Side-chain swaps in a minibinder against a Dialister universal stress protein

Target, the universal stress protein from Dialister: MEIKKILVPVDGSDASKRAFKMAIDVAKVHGAKLVVTCIADVSEAAYPIMGVTLDKNGFINIKAKAERLLAALKEEIPIELDYEEIVETGVPGAAITEIVEQQGIDMVVIGNSGKGAVSSFVMGSVSQYVIHHVKCPVLVVK

Starting binder: SEQEKEDAENQEFLESTFRLLRNLMPVLLDVKDAKKRKYLRQQISFLIELIKKLGREHKFDEDTLKKAKALVKKGEKFLKENQ

A model of the two together, with the target as the first chain:
């Protein structure tokens, strides 16, 4: 199996930052393109308030937050590494799965927990969803 | 122009609603809890109506409206089949 594109989803959590650093190393070893994605996440609002709070201005604000997070990580990417940034709105697990299919991702590197996680021992719902639904190798970083 | 900026923003917003609707359908299939299923169904229903509303309120090209109609039809069928 040839690994040419590696996806690393980030959400600003410590676990996602560790996954991001690991993904850089793996991309260098394989000579692969690093695809860094931040899903403009409405999952906190998805059940109780998504319909009330999601309008054009809310969309713009959520997207801008994701863009700022990626901008902060850009400085840590080695200049020699081929990379791309993707910001999309969506439900993180399903959106990541969709990106894998649409972008021809060969491997996902993902943290074991996300933003708001109480303990790194507990695997988060996003990483569980991704492992269950993507067809490519997944490297879970603790 | 101001109109071109507004049209682009409306396009991005509509496409974001497409992605959200596409994303929520497979999530519902994984959820067993009745309370969570009810809320997810309500969110899917809301997105269907929002897409219809945006299509009425703004100008979009023929390809965009075709995608919206197809996705609305798919979402409505999905809700009927996944009570």
């Amino acid at each position: 199996m040839e690994i040419k594109k590696i996806l690393v989803p980030v959400d600003g959590s410590d676990a996602s930052k560790r996954a991001f650093k690991m993904a850089i190393d793996v991309a260098k070893v394989h000579g692969a393109k690093l695809v860094v994605t931040c899903i403009a996440d409405v999952s906190e609002a998805a059940y109780p308030i998504m319909g009330v709070t999601l309008d054009k201005n809310g969309f713009i604000n959520i997207k801008a937050k994701a863009e700022r997070l990626l901008a902060a990580l850009k400085e840590e990417i080695p200049i020699e590494l081929d990379y791309e940034e993707i910001v999309e709105t969506g439900v993180p697990g399903a959106a990541i799965t969709e990106i894998v299919e649409q972008q021809g991702i060969d491997m996902v590197v993902i943290g074991n927990s996300g933003k708001g996680a109480v303990s790194s021992f507990v695997m988060g719902s996003v990483s569980q969803y991704v492992i269950h639904h993507v067809k490519c190798p997944v490297l879970v970083v603790k | 122009s101001e109109q071109e900026k507004e049209d682009a923003e409306n396009q991005e917003f509509l496409e974001s609603t497409f992605r959200l609707l596409r994303n929520l359908m497979p999530v519902l299939l994984d959820v067993k809890d009745a309370k969570k299923r009810k809320y997810l169904r309500q969110q899917i229903s809301f997105l269907i109506e929002l897409i219809k509303k945006l299509g009425r309120e703004h100008k979009f090209d023929e390809d965009t409206l075709k995608k919206a109609k197809a996705l609305v039809k798919k979402g409505e069928k999905f809700l009927k089949e996944n009570q």

Every structure and every effect on binding described here came from a computer model's assessment of the interface, and none was measured.

1. The first candidate combined the binder swaps Ser16Val and Gln43Tyr and was predicted to be deleterious. Ser16, on the binder's first helix, had rested against the target's Phe59 and Thr89, while Gln43, on the second, only grazed target Tyr47. The candidate could not be placed reliably on the target. Either larger side chain may have crowded the interface, and the starting binder remained the template.

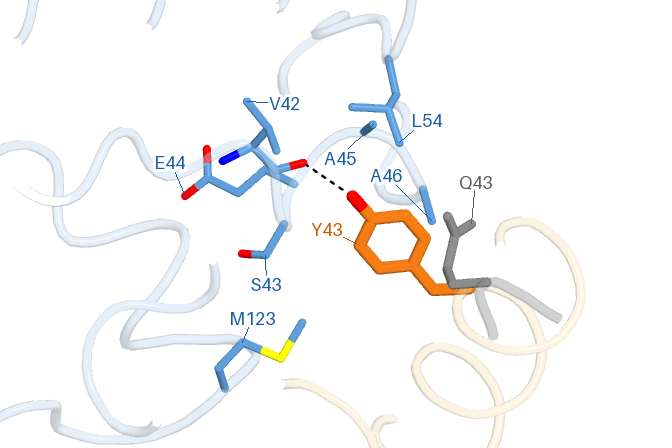
Gln43Tyr near target residues Val42 to Ala46, with the old side chain in gray, the new one in orange and the target's residues in blue. Each close-up shows one of several predicted models, with close polar atoms joined by dashes; the text follows the consensus of the predictions, so the two can differ.

2. Glu12Asp with Asn23Gln was predicted to be beneficial. Gln23 kept asparagine's hydrogen bond to the target's Val91 backbone and its packing against Val91, Ala94 and Ala95, and also reached target Glu98 with a hydrogen bond. Asp12 still touched target Phe59, although salt bridges from position 12 to target Lys63 and from binder Arg19 to target Glu88 disappeared. Glutamine's extra reach was a plausible cause of the gain, but neither swap was tested alone. Both entered the template.

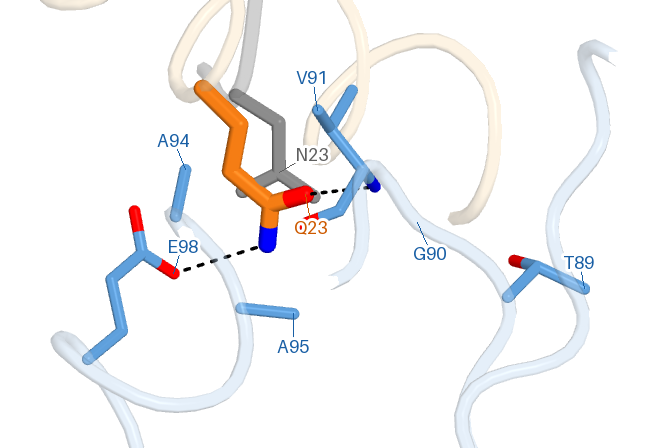
Asn23Gln beside target Val91, Ala94, Ala95 and Glu98.

3. For Asp12Ala with Phe13Val, the prediction was strongly deleterious. Phe13 had lain across the target's Leu54, Asp55, Lys56 and Phe59, with Asp12 also touching Phe59. Trimming both side chains probably left this patch poorly covered, and no dependable binding arrangement emerged.

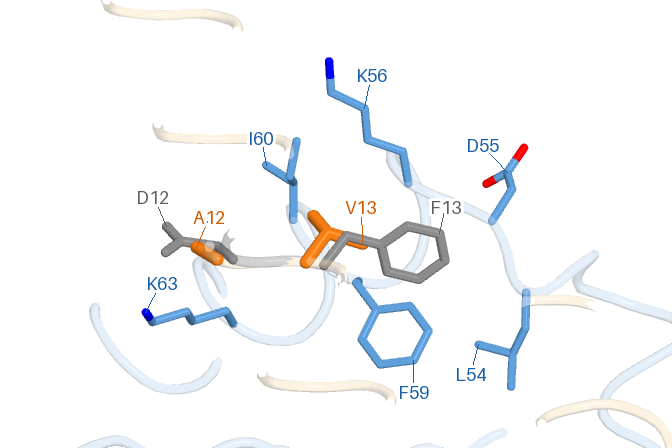
Asp12Ala and Phe13Val with target Leu54, Lys56, Phe59 and Lys63.

4. Ser16Gly and Tyr39Lys together were predicted to be beneficial, and both were carried forward. Tyr39 had leaned on the target's Ile49 and Val122, whereas Lys39 paired its positive charge with target Glu44 and lay against Tyr47. Binder Gln42 and Gln43 gained hydrogen bonds to target Tyr47 and the Ser43 backbone, respectively, while contacts with target Phe121 and Met123 vanished. Gly16 gave up serine's hydrogen bond to target Thr89. A better-seated second helix may have outweighed these losses, with either swap contributing.

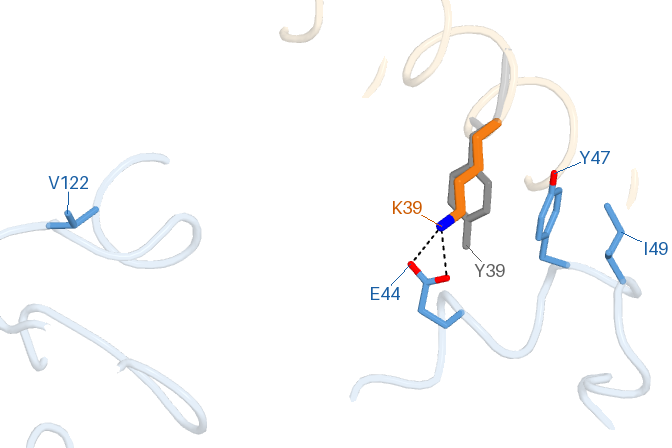
Tyr39Lys among target Glu44, Tyr47, Ile49 and Val122.

5. Pairing Asp12Ile with Val27Trp was predicted to be strongly deleterious. In this template, Asp12 touched target Phe59 and formed a salt bridge with Lys63, and Val27 sat against target Tyr129. The candidate's position on the target was uncertain, perhaps because isoleucine removed a charge or because tryptophan was too bulky.

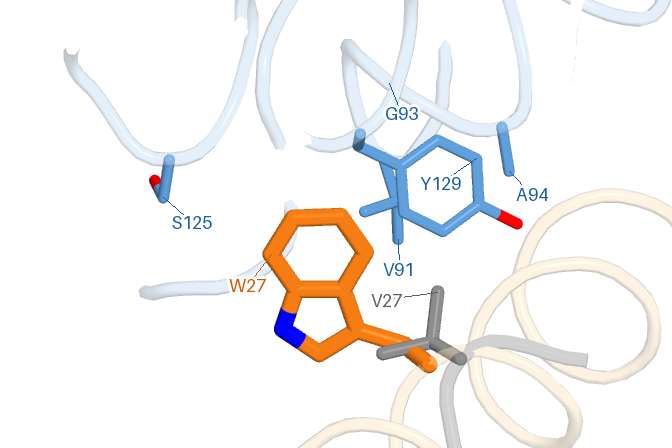
Val27Trp near target Val91, Ala94 and Tyr129.

6. Gln23Tyr alone had a strongly deleterious predicted effect. Glutamine's slim amide had hydrogen-bonded to both the Val91 backbone and Glu98 of the target. With tyrosine there was no credible model of the complex, suggesting that a large, rigid ring could not fit that space and preserve those bonds.

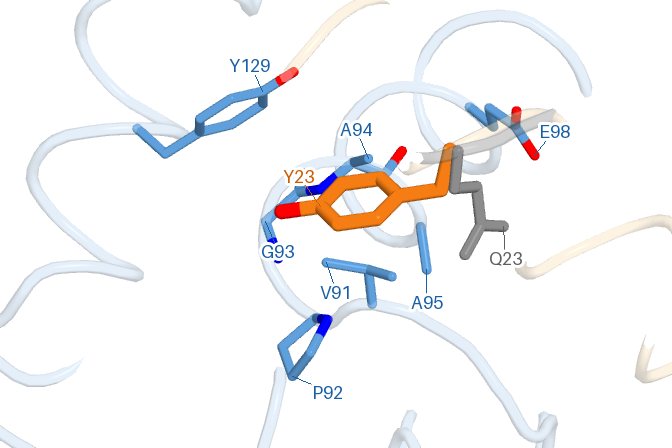
Gln23Tyr overlaid on the template's pose, near target Val91, Ala94, Ala95 and Glu98.

7. Arg22Val was predicted to be deleterious. Arg22 had formed a salt bridge with target Glu98, whereas the short, uncharged valine made no lasting contact with the target. Losing the charge pair was the likely cost.

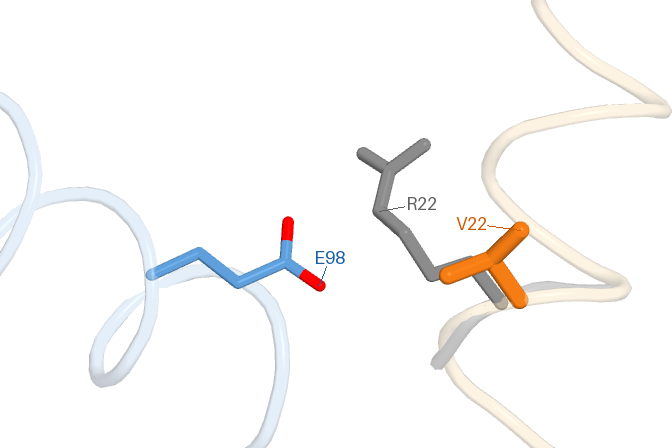
Arg22Val opposite target Glu98.

8. Arg22Tyr also drew a deleterious prediction. Tyrosine found no stable partner in place of target Glu98, and a distant salt bridge between binder Glu6 and target Lys56 was lost too. Size alone apparently could not stand in for positive charge.

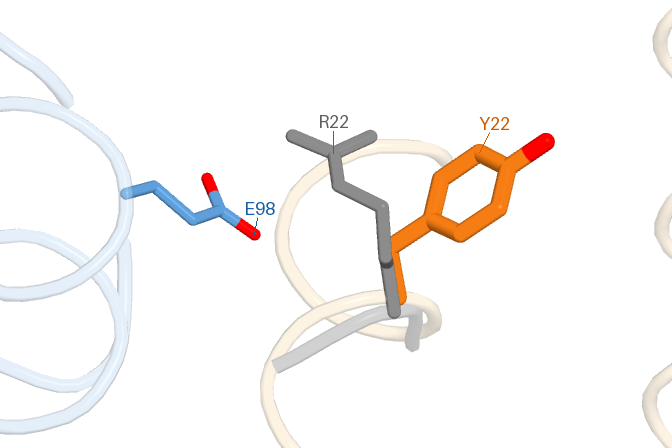
Arg22Tyr opposite target Glu98.

9. The Arg19His swap was predicted to be deleterious. Arg19 had hydrogen-bonded to both the backbone and the side chain of target Thr89. Histidine only brushed target Glu88 and Thr89, probably because it was too short to make the same bonds.

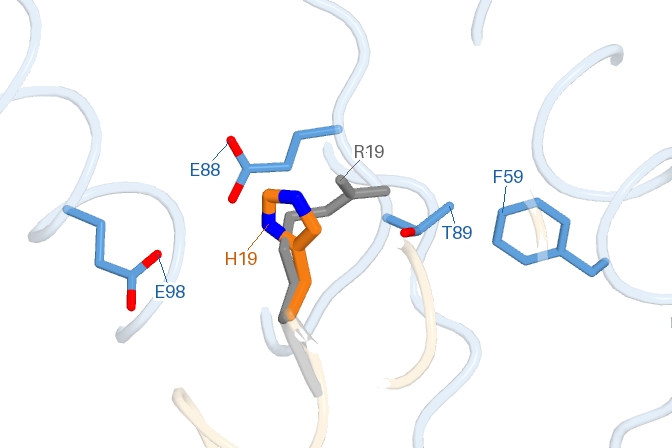
Arg19His near target Phe59, Glu88 and Thr89.

10. With Arg19Leu, the predicted effect was strongly deleterious. Leucine settled against target Glu88, but its side chain could offer Thr89 no hydrogen bond. Placing a hydrocarbon beside an acidic group may explain why it fared worse than the polar histidine.

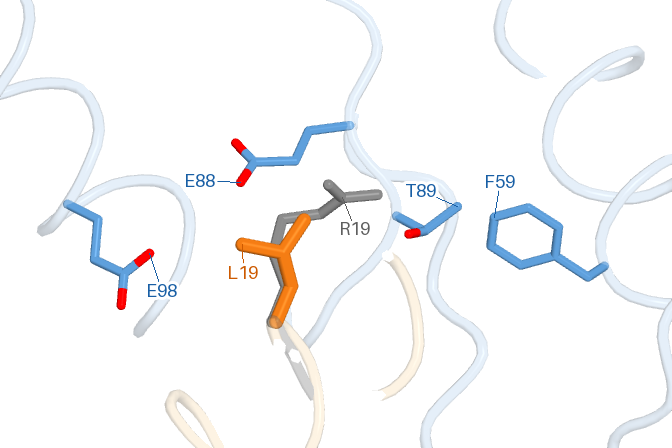
Arg19Leu near target Phe59, Glu88 and Thr89.

11. Phe13Leu was predicted to be strongly deleterious. Without the ring that had covered the target's Leu54, Asp55, Lys56 and Phe59, the binder had no well-defined placement. Leucine is also hydrophobic, so this patch seemed to need phenylalanine's broad, flat shape as well.

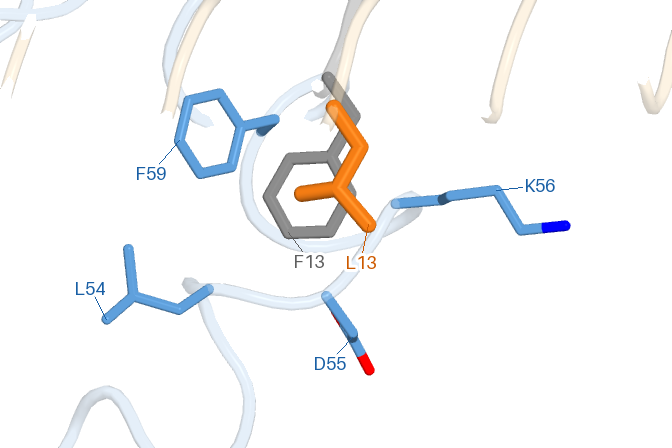
Phe13Leu beside target Leu54, Asp55, Lys56 and Phe59.

12. Combining Phe13Leu with Lys39Leu likewise gave a strongly deleterious prediction. The second swap removed the charge that had paired with target Glu44, and the modelled complex was again unreliable. Since Phe13Leu had done such damage alone, this candidate said little about position 39.

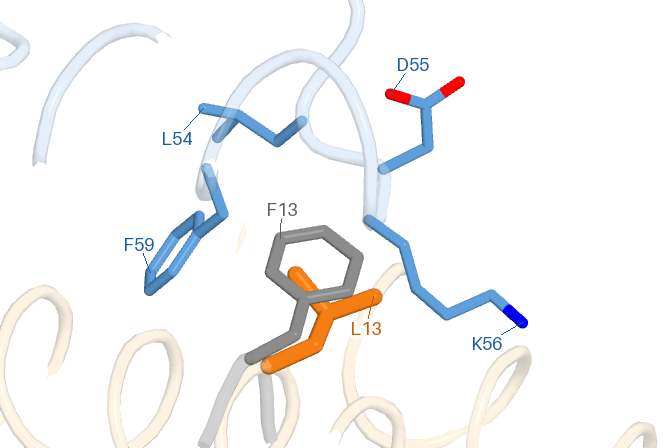
The Phe13Leu swap of this pair, with target Leu54, Asp55, Lys56 and Phe59.

13. Gln23Ser was predicted to be deleterious. Serine kept the hydrogen bond to the target's Val91 backbone and touched Gly90, but no longer reached Ala94, Ala95 or Glu98. Binder Arg19 traded its bonds to target Thr89 for a salt bridge with Glu88, and binder Val27 left target Tyr129. New contacts from binder Gly16 and Leu20 apparently did not compensate.

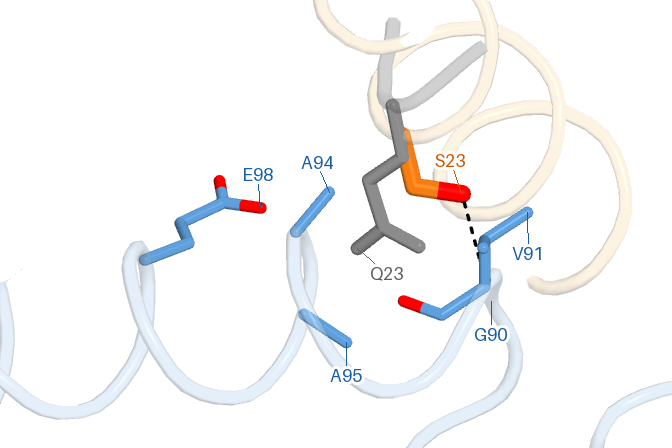
Gln23Ser with target Gly90, Val91, Ala94, Ala95 and Glu98.

14. Leu47Thr was predicted to be beneficial and joined the template. Leu47, on the second helix, had touched target Ala46, while threonine had no persistent contact. Elsewhere, binder Phe46 met target Thr53, and binder Leu20 lost touch with target Gly90. These contacts did not clearly explain the gain.

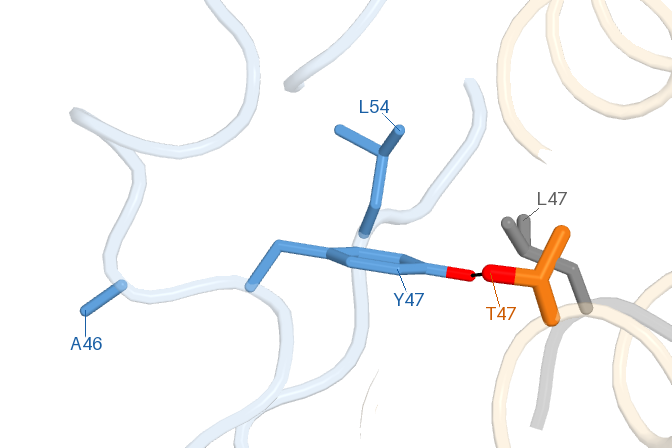
Leu47Thr near target Ala46, Tyr47 and Leu54.

15. For Glu9Phe with Gln23Val, the predicted outcome was strongly deleterious. Glu9 had formed a salt bridge with target Lys56 and packed against it and Ile60, while Gln23 had bonded to target Val91 and Glu98. Neither nonpolar replacement could supply those polar interactions, which may be why no convincing complex formed in the model.

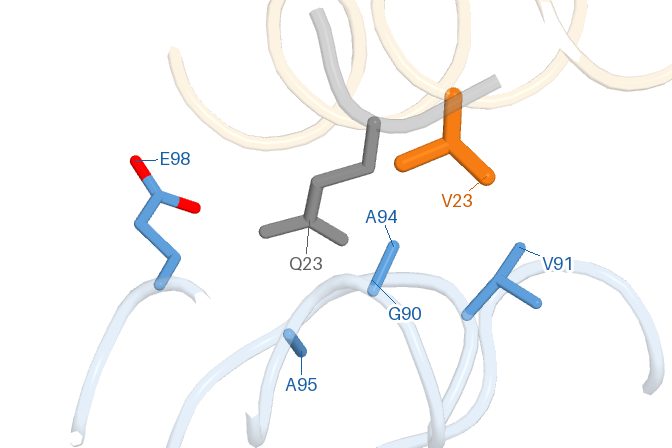
Gln23Val beside target Val91, Ala94, Ala95 and Glu98.

16. Gln23Arg with Phe46Leu was predicted to be strongly deleterious. Arg23 formed salt bridges with target Glu88 and Glu98, but bonded to the target backbone at Thr89 instead of Val91, and binder Arg19 lost its own bond to the Thr89 backbone. Position 46 shifted from target Thr53 to Tyr47. The arginines may have competed for one site, though the two swaps were not separated.

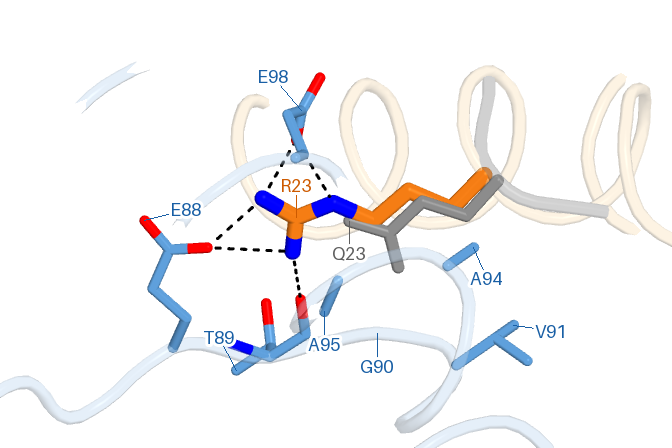
Gln23Arg among target Glu88, Thr89, Val91 and Glu98.

17. Gln23Leu with Phe46Leu received a deleterious prediction. Leu23 still packed against target Ala94 and Ala95 but lacked the hydrogen bonds to Val91 and Glu98. Leu46 again met target Tyr47, and binder Arg19 gained a salt bridge with target Glu88. Because the previous candidate shared Phe46Leu, leucine appeared less harmful than arginine at position 23.

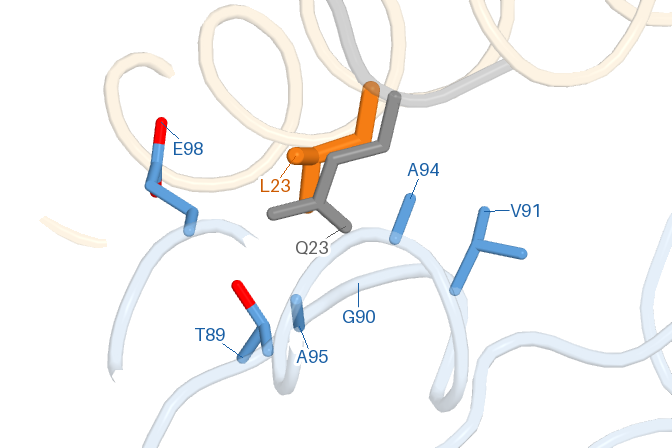
Gln23Leu beside target Val91, Ala94, Ala95 and Glu98.

18. Asn10Trp was predicted to be beneficial and was kept. Asn10 had hydrogen-bonded to target Lys56, and tryptophan packed against that residue instead. Its broad ring may have covered the lysine's hydrocarbon stem while leaving the charged tip available to binder Glu6 and Glu9.

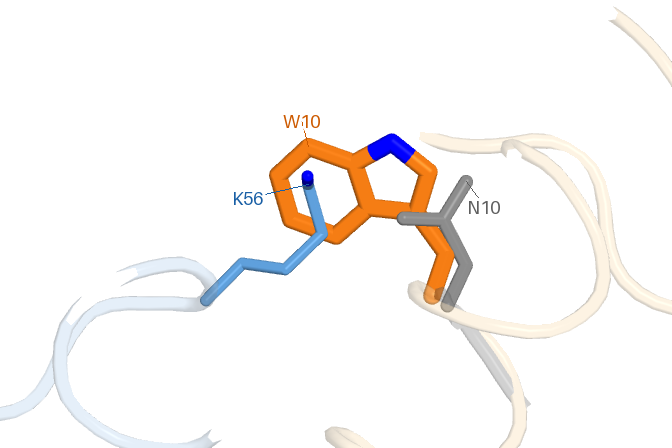
Asn10Trp beside target Lys56.

The best design carried Asn10Trp, Glu12Asp, Ser16Gly, Asn23Gln, Tyr39Lys and Leu47Thr. Its interface was modelled with confidence and predicted to be far better than the starting one.

Final binder: SEQEKEDAEWQDFLEGTFRLLRQLMPVLLDVKDAKKRKKLRQQISFTIELIKKLGREHKFDEDTLKKAKALVKKGEKFLKENQ

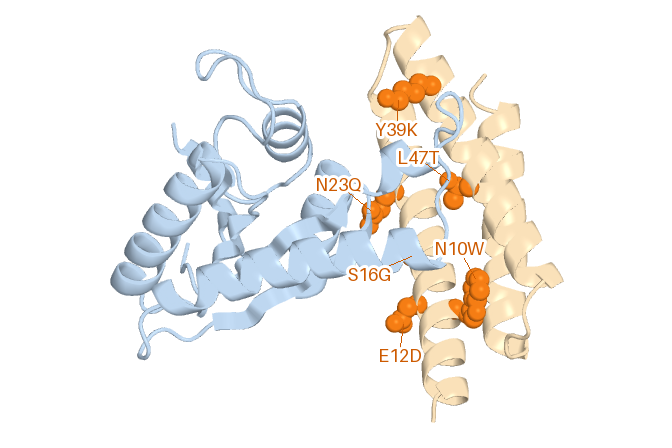
The whole final complex, with the target in pale blue, the binder in pale orange and the side chains that differ from the start as orange spheres.

Against this target, the predictions favored aromatic packing early in the binder's first helix, with Phe13 over the target's Leu54, Lys56 and Phe59, and Trp10 and the acidic Glu6 and Glu9 around target Lys56. Farther along, they favored long polar side chains: Arg19 for target Thr89, Arg22 for target Glu98, and Gln23 to span the target's Val91 backbone and Glu98. Binder Leu20, Leu24 and Val27 added hydrophobic contacts. On the second helix, the favored design set Lys39 against target Glu44, with Gln42 and Gln43 around target Tyr47 and a small threonine at position 47, although Lys39 was only assessed together with Gly16.

The predictions argued against replacing the ring at binder position 13 with an aliphatic side chain, or giving up either arginine at 19 and 22. At position 23, they disfavored both the small serine and the bulky tyrosine, and every pair of swaps that put a nonpolar or positive side chain there.